# Side-chain preferences of a minibinder against a STAS/SEC14 domain

The target was a STAS/SEC14 domain-containing protein from Oceanospirillaceae. Its binding site was a largely helical surface rich in aromatic and aliphatic residues, and the binder was a helical minibinder of 66 residues. All structures and binding outcomes described here were computed, not measured.

Target sequence: MLHILPETAGDIIVLQATGTLTSEDYQETFIPLIEEKTAAHQKVRCLIYLDPDFKGWQAGAMWEDAKLGTRHGNDFIRLAVVGGGNWLDWAVKISAAFITGEAKHFSESQFLQALHWIDEA

Starting binder sequence: FFLFVIAGLPRASQEELRRALEAGLSSVELARIFIRLWRREFPEFGDEMFDTFGRQLDAKERRLAQ

Each mutant carried one binder edit and was compared with the current lead, initially the starting design.

## The binder's fourth helix

Against the target, Arg63→His made for an essentially unchanged binder in the predictions. The arginine had rested against target Thr100, whereas histidine found no steady partner, suggesting that this contact contributed little.

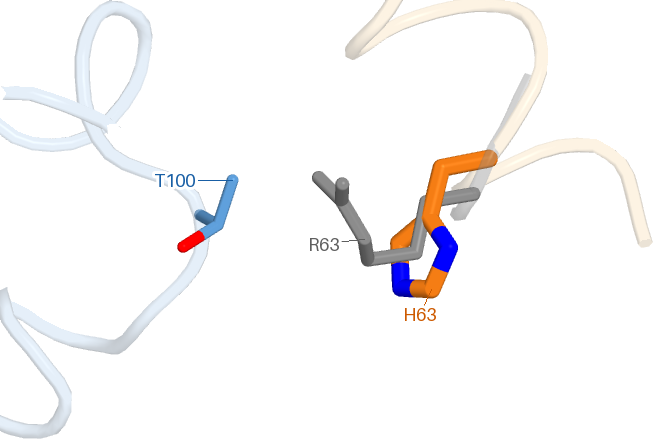
Arg63→His beside target Thr100, with the old side chain in gray, the new one in orange and the target in blue. The close-ups each come from a single predicted structure, whose polar contacts are dashed; only those that persist from model to model count as bonds in the text.

With Leu57→Met installed, the binder was predicted to be equivalent. Methionine kept the leucine's contact with target Phe98 but not with Ala97. Elsewhere, binder Lys60 gained a hydrogen bond to the target backbone while binder Ser27 and Gln56 lost theirs.

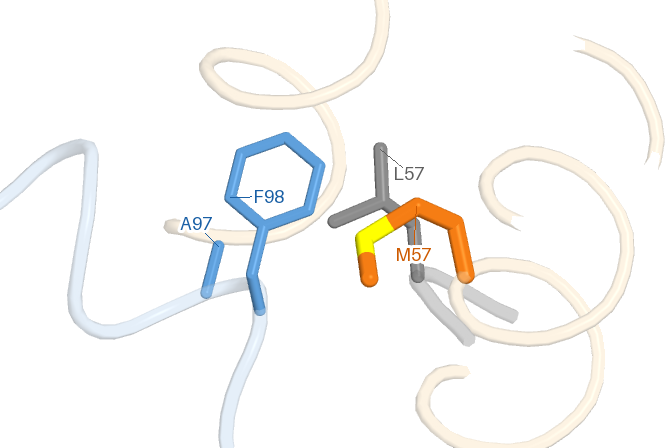
Leu57→Met with target Ala97 and Phe98.

## The amino-terminal segment and third helix

When Val5→Met was evaluated, the modelled binder was about as tight as the current lead. This first-helix position retained target Met62 and reached target Ala66, but binder Phe2 lost Ala66, so the contact may simply have changed hands.

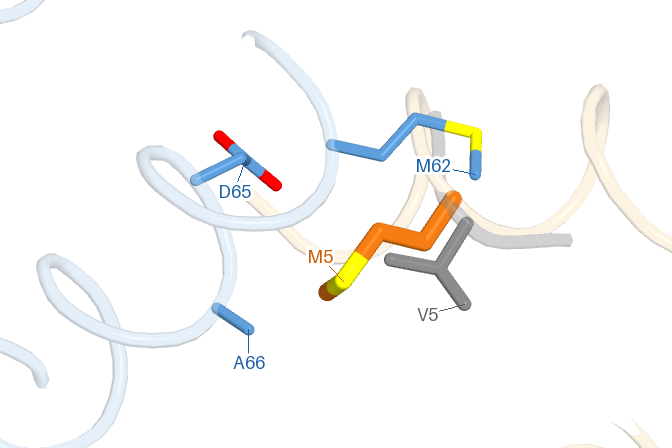
Val5→Met with target Met62, Asp65 and Ala66.

The Val28→Ile mutant showed unchanged predicted binding. Either side chain only grazed target Ala97 from the third helix, probably leaving the added carbon little to engage.

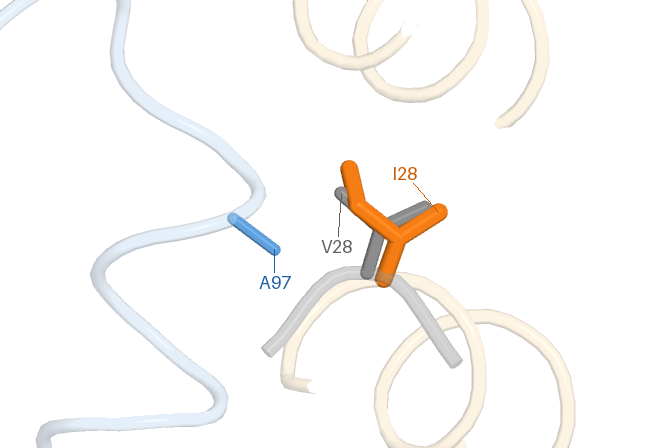
Val28→Ile beside target Ala97.

In the first helix, Phe4→Leu made for a binder of similar computed strength. Leucine preserved the contacts with target Tyr26, Trp57 and Asp65, so an aromatic ring appeared unnecessary there.

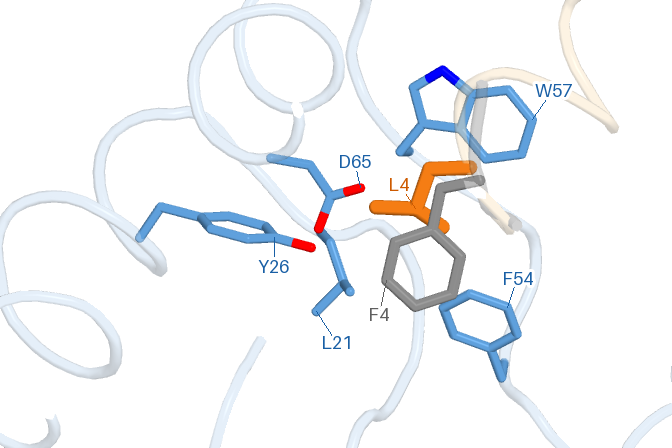
Phe4→Leu with target Tyr26, Trp57 and Asp65.

With Ile6→Tyr in the same helix, the binder was modelled as equivalent. Isoleucine had touched target Trp90, Ala91 and Ile94, whereas the larger tyrosine met target Trp87, and binder Phe1 gained target Gly69. The new contacts may have offset those lost.

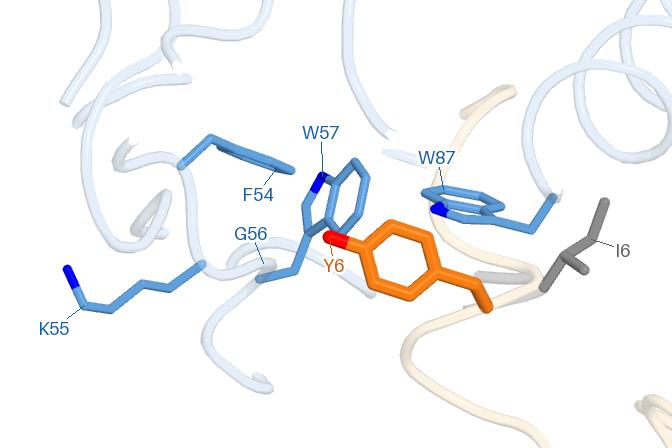
Ile6→Tyr near target Trp57 and Trp87, with the old binder laid onto the new pose.

On evaluation of Phe1→Met, predicted binding was as tight as that of the current lead. In this terminal loop, methionine kept target Leu68, Phe76 and the backbone hydrogen bond to Ser95. It gained target Gly69 but lost Phe30, Leu79 and the backbone bond to Asp65.

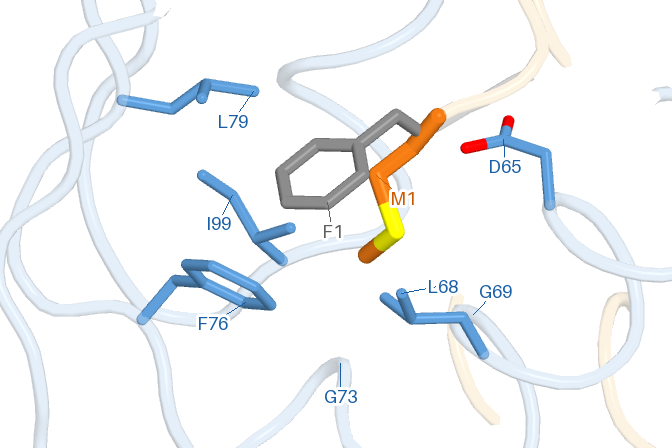
Phe1→Met among target Leu68, Gly69, Phe76 and Leu79.

## The fourth helix near target Phe98

The Gln56→Leu mutant showed unchanged computed binding. Leucine could not reproduce glutamine's side-chain hydrogen bond to the backbone of target Gly69 and only brushed the nearby surface, so that bond seemed dispensable. The starting design remained the current lead.

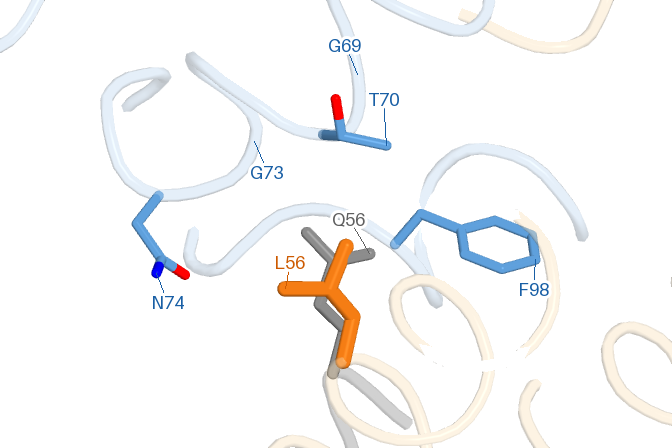
Gln56→Leu with target Gly69, Asn74 and Phe98.

Against the target, Leu57→Val made for a better predicted binder, which became the current lead. Valine retained target Phe98 and released Ala97, while binder Phe2 lost target Ala66. Methionine had also released Ala97, without benefit, so the contacts alone did not explain the gain. A compact side chain may have fitted better beside the aromatic ring.

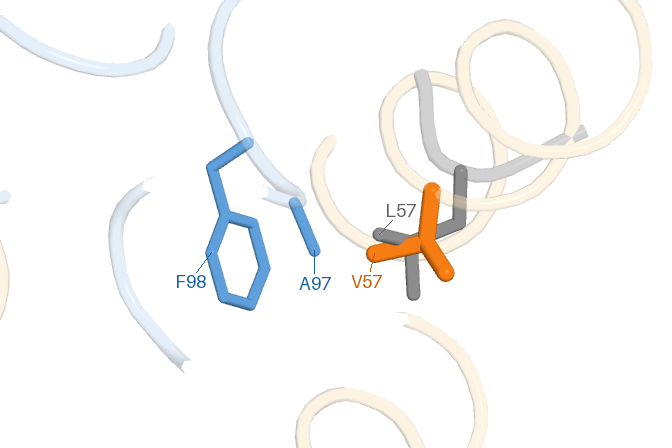
Leu57→Val with target Ala97 and Phe98.

## Around target Asp65, Lys93 and Ser95

With Phe1→Met installed alongside Val57, the binder was predicted to be equivalent, and phenylalanine stayed. Methionine exchanged target Ile99 for Gly69 while preserving Leu68, Phe76 and the backbone hydrogen bond to Ser95, apparently an even trade.

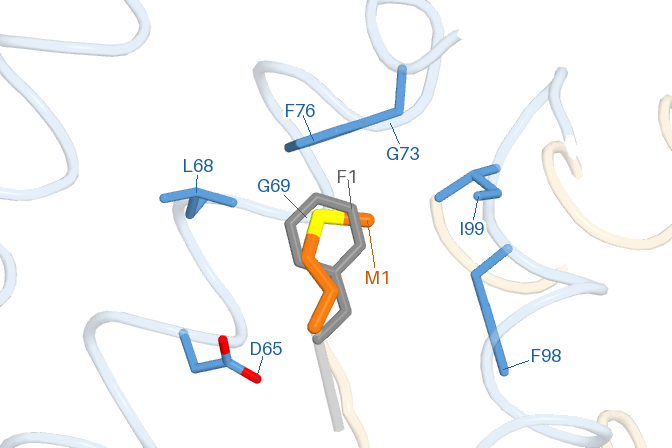
Phe1→Met with target Leu68, Gly69, Phe76 and Ile99.

When Phe4→Ala was evaluated, the modelled binder was tighter than the current lead and replaced it. Alanine kept target Trp57 and Asp65 and added Met62, and the backbones of binder Leu3 and Ala4 formed hydrogen bonds to target Asp65. Binder Ala7 and Arg18 also reached target Trp57 and Trp90, respectively, although binder Met49 lost target Ala66. Since leucine had made no difference earlier, a much smaller side chain may have been needed for the first helix to settle closer.

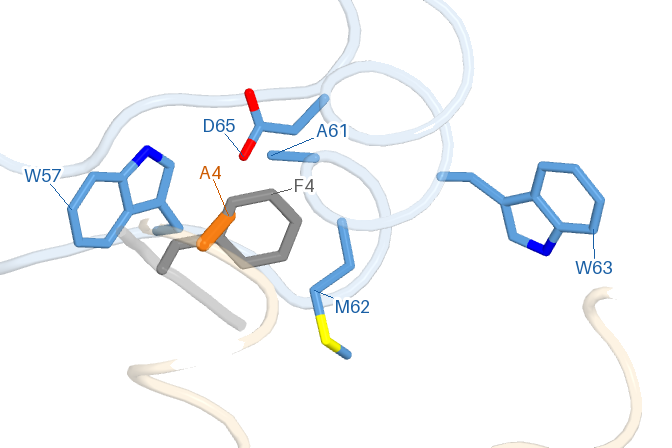
Phe4→Ala with target Trp57, Met62 and Asp65.

The Ser27→Trp mutant showed poorer predicted binding and was set aside. Serine had lain against target Lys93, whereas tryptophan met Ala97. Binder Gln56 lost its hydrogen bonds to the backbone of target Gly69 and Phe98, and binder Phe53 lost target Ala66. The bulky indole on the third helix may therefore have disturbed the seating of the fourth.

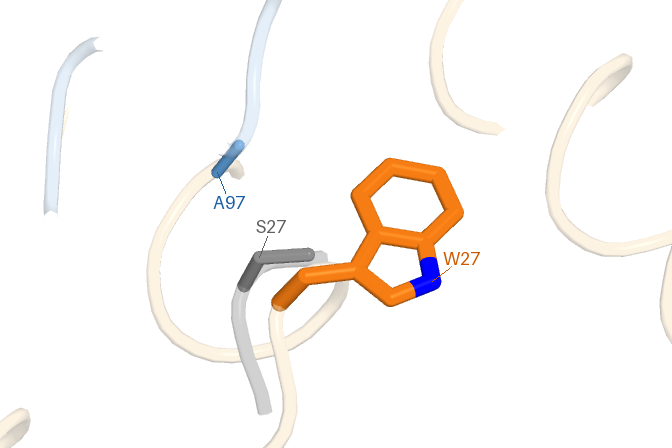
Ser27→Trp beside target Ala97, with the old binder laid onto the new pose.

On the Phe4→Ala + Leu57→Val background, Phe1→Met made for a better predicted binder and was carried forward. Methionine traded target His72 and Gly73 for Gly69, keeping Leu68, Phe76, Ile99 and the backbone bond to Ser95, while binder Leu3 lost target Val92. These contacts offered no clear explanation. Because the same edit had been neutral with Phe4 present, the flexible side chain perhaps suited the arrangement that Ala4 allowed.

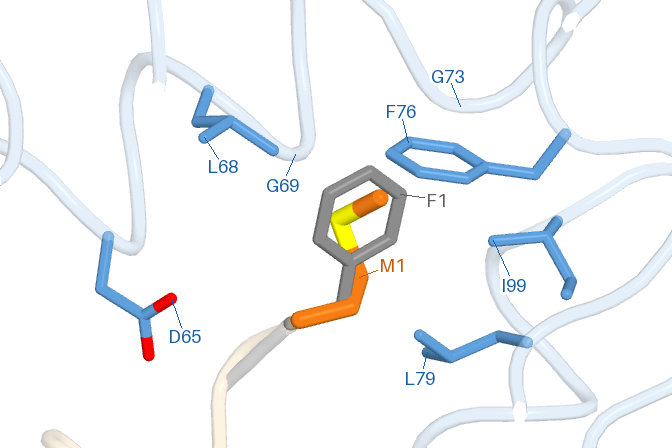
Phe1→Met among target Leu68, Gly69, Gly73, Phe76 and Ile99.

## The fourth helix across target Thr70 and Thr100

With Phe53→Ala installed, the binder was computed to be superior and became the current lead. Alanine kept target Phe98 but gave up Thr70, which binder Phe2 then contacted, and binder Met1 gained target Leu79 and Ser95. Removing the ring plausibly made room for the amino-terminal loop to sit more snugly.

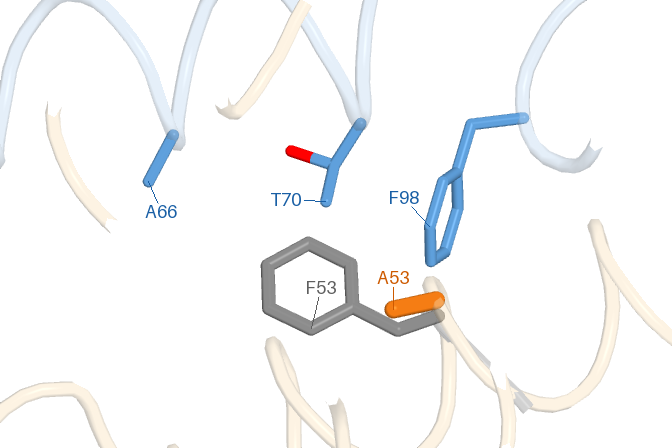
Phe53→Ala with target Ala66, Thr70 and Phe98.

On evaluation of Arg63→Leu, the binder was predicted to be as tight as the current lead, and arginine stayed. Leucine maintained the contact with target Thr100. Taken with the histidine mutant, this suggested that neither the charge nor the contact mattered much.

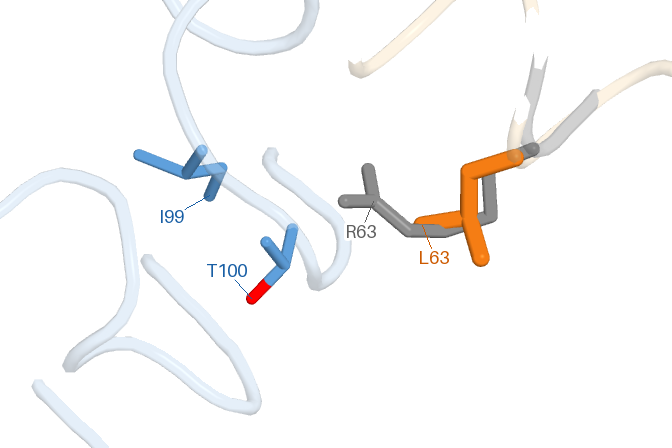
Arg63→Leu beside target Ile99 and Thr100.

## The amino-terminal loop and first helix

The Met1→Pro mutant showed unchanged modelled binding and was not adopted. Proline retained target Gly69, Ile99 and the backbone hydrogen bond to Ser95, but shed contacts including Leu68, Phe76 and Leu79. That bond persisted with every residue tried here and may have mattered more than side-chain reach.

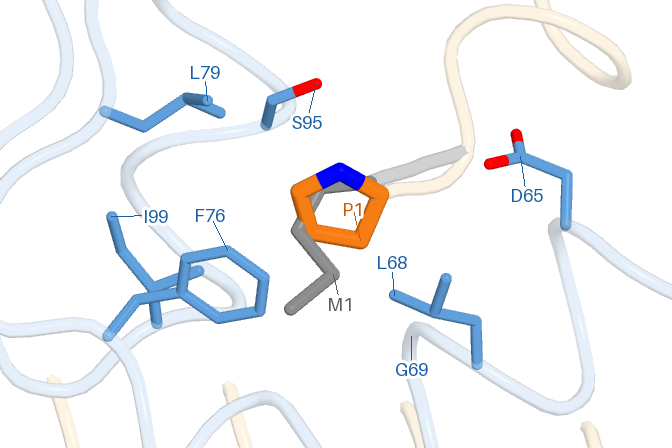
Met1→Pro with target Gly69, Phe76, Ser95 and Ile99.

Against the target, Ala7→Gly made for an unchanged binder in the predictions, and alanine stayed. Alanine had touched target Trp57 and Trp87, whereas glycine only skimmed Trp87, and binder Met1 lost its packing against target Ser95. The methyl group appeared to contribute little.

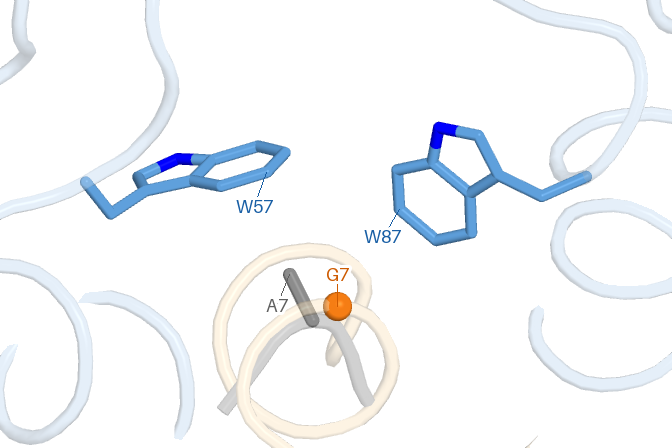
Ala7→Gly with target Trp57 and Trp87.

## The interface as a whole

The best design combined Phe1→Met + Phe4→Ala + Phe53→Ala + Leu57→Val and was predicted to bind far better than the starting design.

Its sequence was: MFLAVIAGLPRASQEELRRALEAGLSSVELARIFIRLWRREFPEFGDEMFDTAGRQVDAKERRLAQ

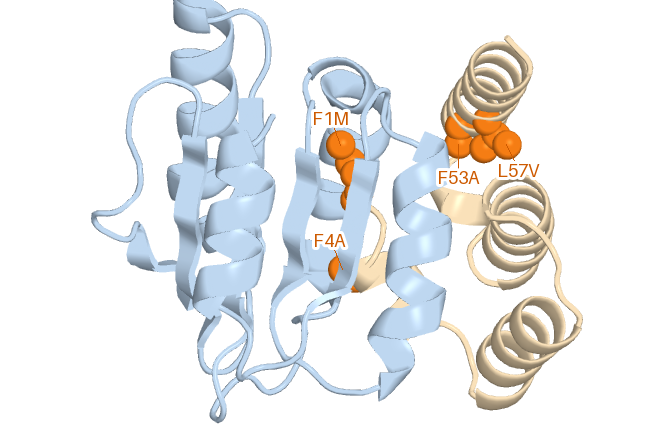
The final complex, with the target in pale blue, the binder in pale orange and the side chains that differ from the start as orange spheres.

The predictions favored a closely seated amino terminus, with the backbone of binder positions 1 to 4 hydrogen-bonded to target Ser95 and Asp65. Hydrophobic Met1, Phe2 and Leu3 covered the surrounding surface, while position 4 did best with alanine. Methionine surpassed phenylalanine at position 1 only once that alanine was present, and proline later matched it.

Binder Ile6, Leu17 and Leu21 lay against target Trp90, and binder Ala31, Phe34, Ile35, Ala53 and Val57 surrounded target Phe98. Binder Ser27, Gln56 and Lys60 added hydrogen bonds to the target backbone. Many of these positions were never varied, so their importance rested on modelled contacts alone, and positions 5, 6, 7, 28, 56 and 63 tolerated the substitutions tried.

Overall, the predictions favored a nonpolar face with compact side chains at close approaches, namely alanine at binder positions 4 and 53 and valine at 57. They disfavored large aromatic residues at positions 4, 27 and 53, even where those rings touched the target.